Researcher: How does a small helical binder cover a surface where oily side chains lie among hydroxyls, charges and exposed backbone? The target is a trafficking protein particle complex subunit from Parabasalia.

Target sequence: MPVYNVMICNSSGGLIFSWSYNKDAPLLDSNEVIIIGSTLHSLHAISVAISPTPKSSGFTELECTTWKVSVLQTITGLKFMVFTDTGFVKSQELLKEIYGVYADYVLKNPFYHLDMPIANSCQKFVTEVASVVDKYGA

Starting binder, 67 residues: SSMSLEEILKILEDTIEVFEILEKELKKALEAMGGSDPELQRMLEQVQKYLEKKRKEKAEVEKAIAQ

Modeller: It has to bury nonpolar surface without stranding polar groups. All structures and binding outcomes here are computational estimates, and none has been measured. Each round mutates the best binder so far, the parent sequence.

Researcher: Binder F19 rests against target E32, I35 and I36. Does F19L at least match the parent sequence?

Modeller: No, it is predicted to fall short. No reliable pose emerges, so F19 stays. Leucine may be too small to cover that helical patch.

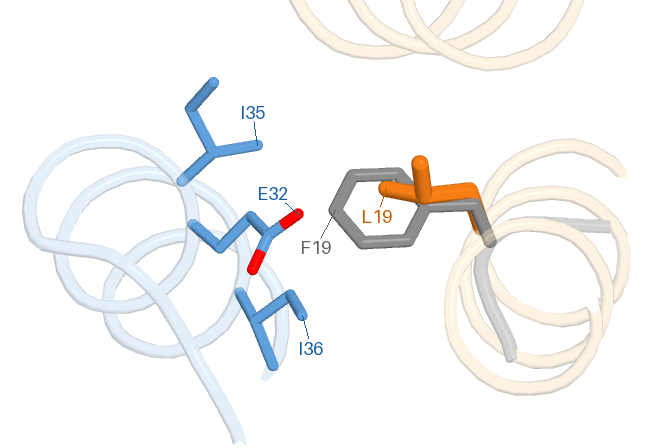
F19L beside target E32, I35 and I36, with the old side chain gray, the new one orange and target residues blue. The close-ups each come from a single predicted structure, whose polar contacts are dashed; the discussion ignores those that don't recur across predictions.

Researcher: L22 touches target I36, T39 and L62. Is L22A going to bind worse?

Modeller: Yes, far worse in the prediction, with no dependable pose. Alanine probably leaves a cavity between the target's helix and strand.

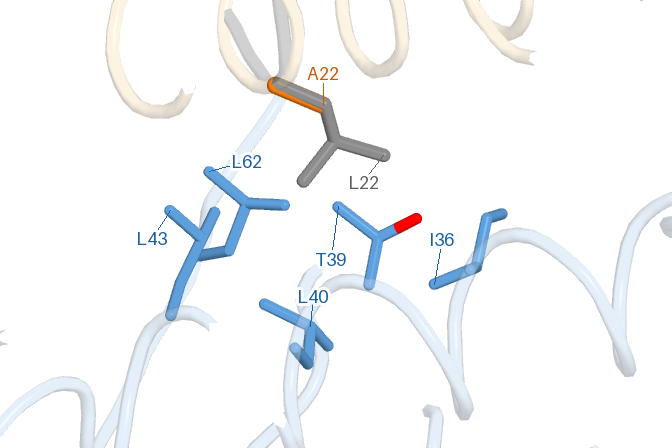
L22A overlaid on the earlier pose, with target I36, T39, L40, L43 and L62.

Researcher: M43, on the binder's second helix, lies against target S38, T39 and S42. With M43Q, does the hold change?

Modeller: Yes, the modelled hold improves, and this becomes the parent sequence. Glutamine hydrogen-bonds to target S42 and the backbone of S38. An amide likely suits this hydroxyl-rich patch better than methionine's thioether.

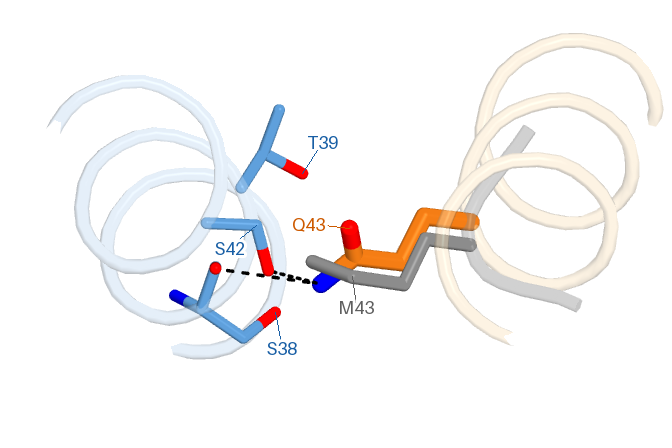
M43Q with target S38, T39 and S42.

Researcher: I11 only grazes target L27. Does I11K still hold on as well?

Modeller: Yes, about as well by prediction, so the parent sequence stands. Lysine meets target L27 and hydrogen-bonds to the backbone of K23 and A25. Losses elsewhere, including binder D14's bond to target T66, may offset that.

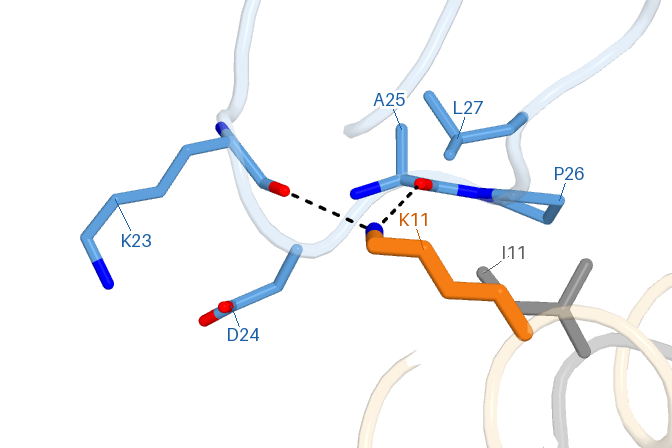
I11K beside the target loop from K23 to L27.

Researcher: D14 itself touches and hydrogen-bonds to target T66. Does D14F measure up to the parent sequence?

Modeller: Yes, it is predicted to surpass it, and we carry it forward. The ring nestles among target Y4, L27, L28 and W67, while binder T15 gains a bond to L27's backbone. Burying those nonpolar surfaces probably outweighs the lost hydrogen bond.

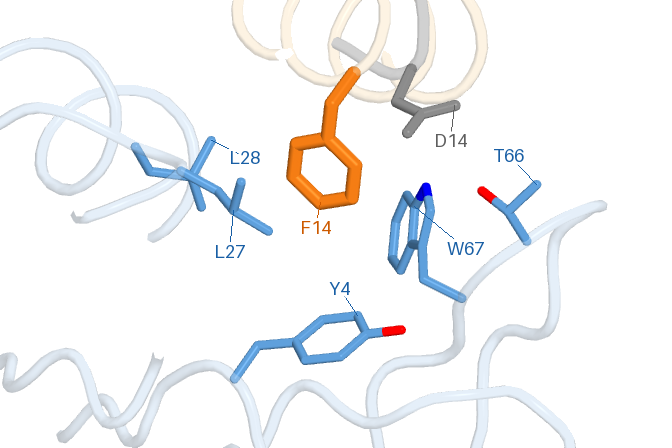
D14F with target Y4, L27, L28, T66 and W67.

Researcher: L26 leans on target T39. Will L26A weaken binding?

Modeller: Yes, predicted binding drops sharply. Alanine merely brushes target L43, and binder F14 and T15 lose contacts with target L27. A methyl seems too short to seat this part of the helix.

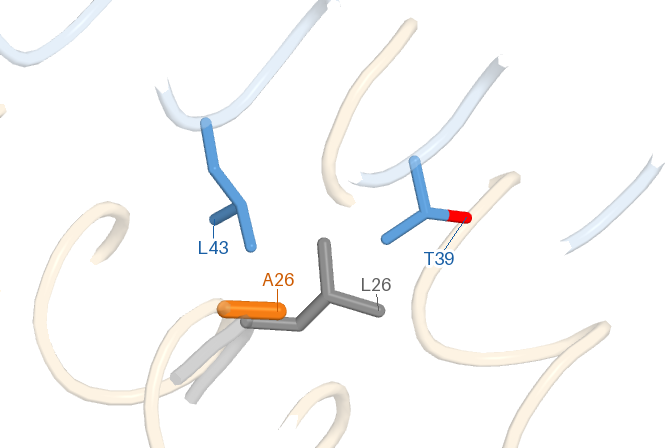
L26A with target T39 and L43.

Researcher: L22 contacts target I36, T39 and L40, E25 contacts target L43 and L62, and the binder's own L40 meets target I46. Does L22Q+E25D+L40F hold any differently?

Modeller: Yes, it loses much of its modelled hold. The pose shifts, Q22 keeps only target T39, with a hydrogen bond, and D25 and F40 find no stable partners. Lost nonpolar packing is a plausible cause, but this round cannot single out one mutation.

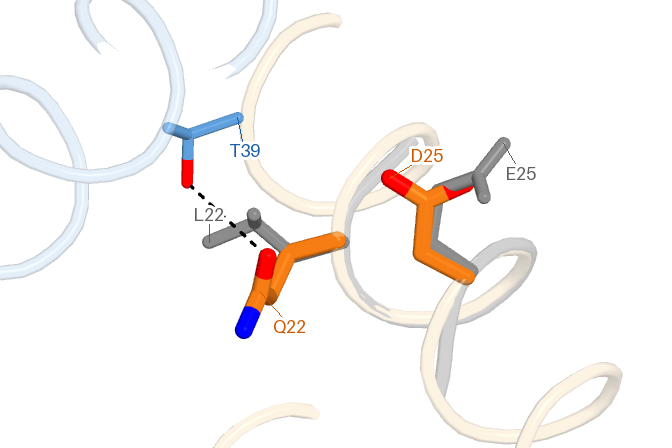
L22Q and E25D near target T39, with the old binder overlaid on the new pose.

Researcher: F14 sits among target Y4, L27, L28 and W67, and E25 against L43 and L62. Y50 touches target I35 and hydrogen-bonds to E32. Does F14M+E25R+Y50R hold on as well?

Modeller: No, it is expected to hold less well. M14 keeps only target Y4 and L27, and R25 only L43. R50 forms salt bridges with target D29 and E32, which apparently fail to repay the lost packing, though the three effects cannot be separated.

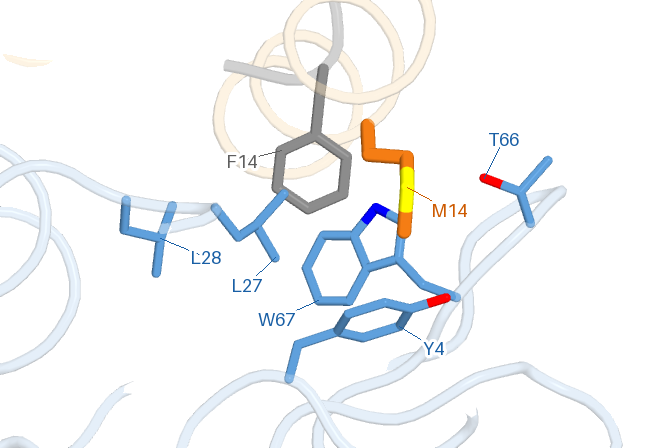
F14M with target Y4, L27, L28, T66 and W67.

Researcher: E17 hardly reaches target T65, T66 and W67. Is E17T at least the equal of the parent sequence?

Modeller: Yes, it beats it in the prediction and takes its place. Threonine hydrogen-bonds to target W67, while binder V18 gains target F83 and binder L26 gains target L43. A short hydroxyl side chain may let the helix settle more snugly.

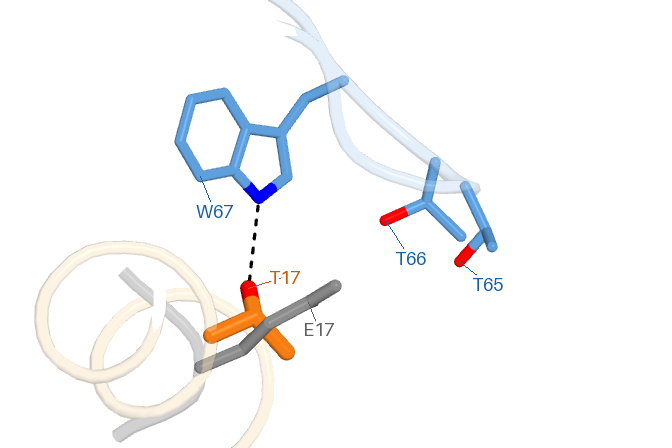
E17T with target T65, T66 and W67.

Researcher: L26 now touches both target T39 and L43. Does L26M bind worse?

Modeller: Yes, much worse as modelled. Methionine keeps both partners, so its own contacts don't explain the drop. Binder F14 and T15 again lose contacts with target L27, hinting that leucine's branched shape helps position the whole helix.

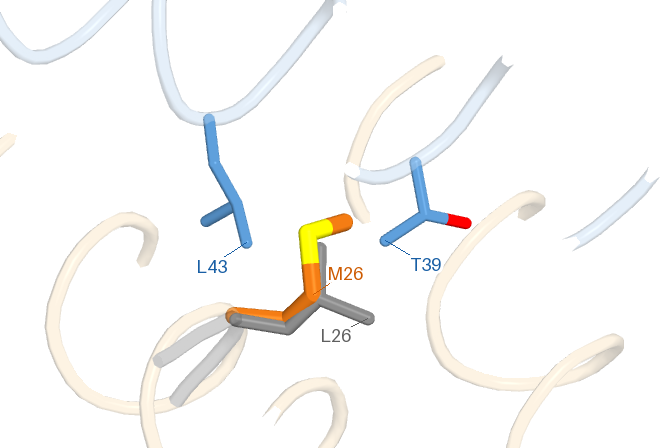
L26M with target T39 and L43.

Researcher: F14 still occupies the pocket of target Y4, L27, L28 and W67. If we swap in F14G, is the hold different?

Modeller: Yes, the computed hold is far weaker. Glycine scarcely meets target C64, T66 and W67, and binder T15 and T17 lose their hydrogen bonds. It likely empties the pocket and loosens the helix too.

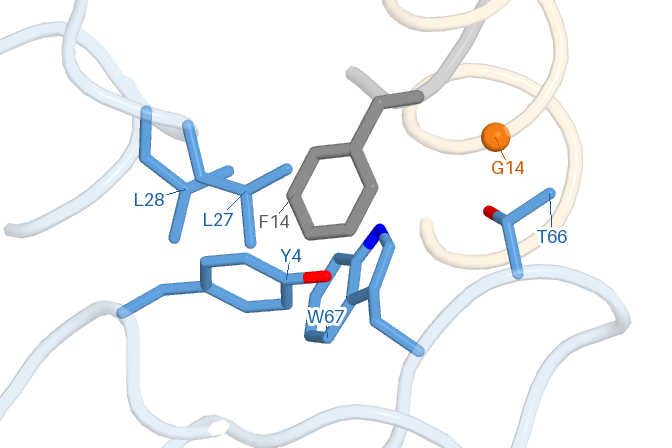
F14G with target Y4, L27, L28, T66 and W67.

Researcher: Back to F19, against target E32, I35 and I36. Does F19N keep its grip?

Modeller: No, the predicted grip is far poorer, with no trustworthy pose. Together with the leucine result, this suggests the patch wants a broad nonpolar face.

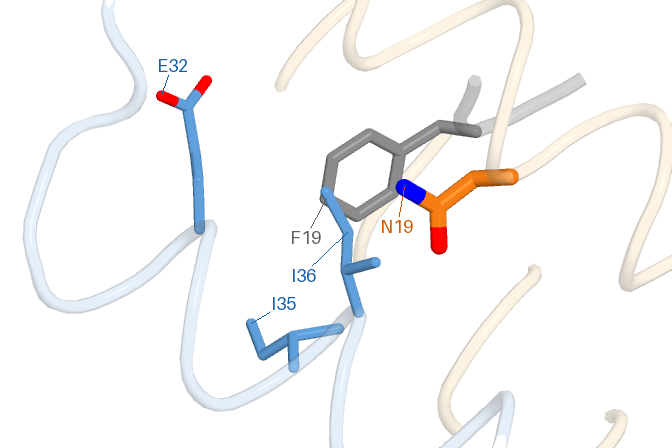
F19N with target E32, I35 and I36.

Researcher: E25 lies along target L43 and L62. Does E25D alone match the parent sequence?

Modeller: No, it is predicted to fall far short. Aspartate keeps target L43 but loses L62. The charge is unchanged, so glutamate's extra methylene probably matters, providing packing and holding the carboxylate clear of the leucines. This mutation could account for much of the loss with L22Q+E25D+L40F.

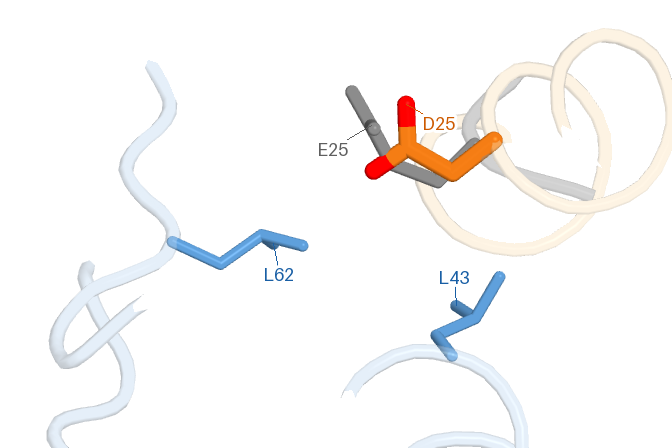
E25D with target L43 and L62.

Researcher: I11 now rests on target L27. Is I11T going to bind worse?

Modeller: No, predicted binding is about equal, and the parent sequence stays. Threonine keeps that contact. Like the lysine result, this suggests a tolerant edge position.

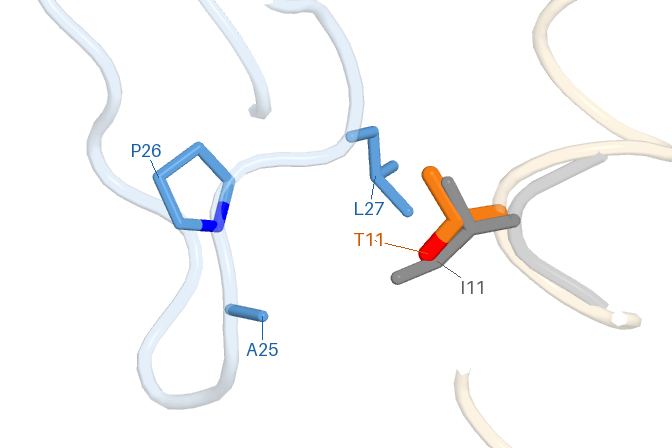
I11T with target A25, P26 and L27.

Researcher: V18 fits against target I36, W67 and F83. Does V18D alter the hold?

Modeller: Yes, the modelled hold falls steeply, and no pose is convincing. Burying a carboxylate among those oily side chains would strip its water without supplying a countercharge.

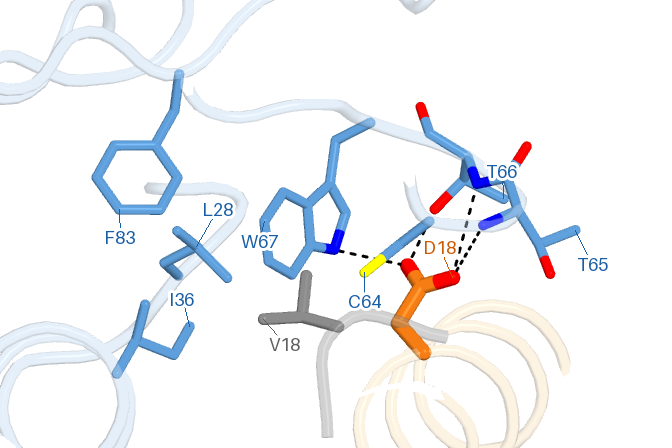
V18D with nearby target residues, including I36, W67 and F83.

Researcher: I21 touches target C64 and W67. Does I21L hold on as well?

Modeller: Yes, even better by prediction, so it joins the parent sequence. Leucine keeps only target W67, so the contacts don't explain the gain. Its stronger preference for helices may help.

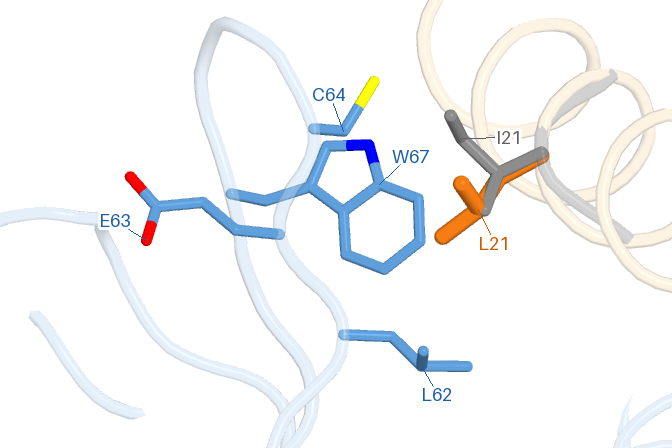
I21L with target L62, E63, C64 and W67.

Researcher: I11 touches target L27, V18 now meets target I36 and W67, and K24 has no lasting partner. Does I11R+V18I+K24R clear the bar set by the parent sequence?

Modeller: Yes, it is predicted to exceed it, and all three are kept. R11 lies along target K23, D24 and L27, hydrogen-bonding to the backbone of K23, A25 and L27. I18 adds target P26 and F83, and R24 bonds to the backbone of target E63. Fuller packing and backbone bonds could both contribute, but no mutation is isolated, and lysine at position 11 made similar bonds without a gain.

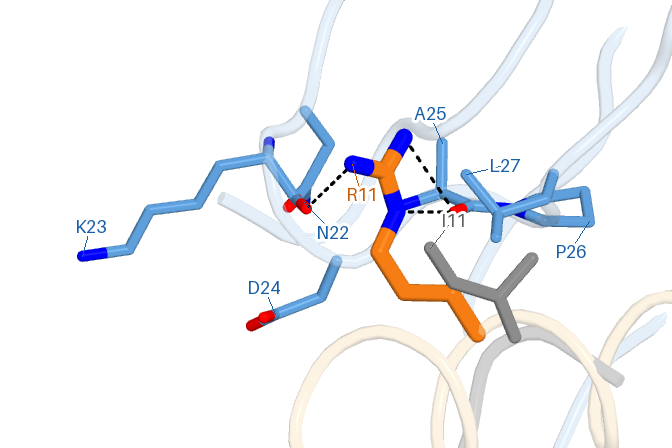
I11R beside the target loop from N22 to L27.

Researcher: Which design is best overall?

Modeller: That last one, carrying I11R+D14F+E17T+V18I+I21L+K24R+M43Q. Its predicted binding is far better than the start's, with a confidently modelled interface.

Final binder: SSMSLEEILKRLEFTITIFELLERELKKALEAMGGSDPELQRQLEQVQKYLEKKRKEKAEVEKAIAQ

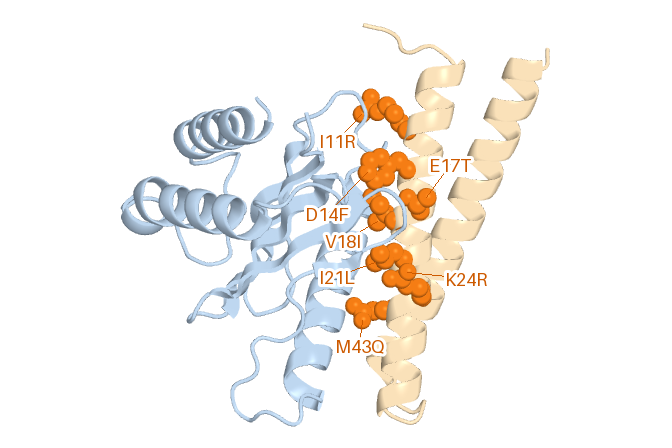
The final complex, with the target pale blue, the binder pale orange and side chains that differ from the start as orange spheres.

Researcher: What does this target want from a binder?

Modeller: The predictions favor a nonpolar stripe along the binder's first helix. That means an aromatic at 14 by target Y4 and W67, a branched aliphatic at 18 by I36 and F83, phenylalanine at 19 over I36, and leucines at 21, 22 and 26 against the surface running from W67 to T39 and L43. Position 25 favors glutamate, reaching target L43 and L62.

Around that stripe, they favor neutral hydrogen bonders: threonine at 17 for target W67 and glutamine at 43 for target S42. Position 11 is permissive, and the arginines at 11 and 24 have support only in combination with I18.

They disfavor shrinking 14, 19, 22, 25 or 26, putting charge at 18, and using methionine at 26, even though it touches the same target residues as leucine.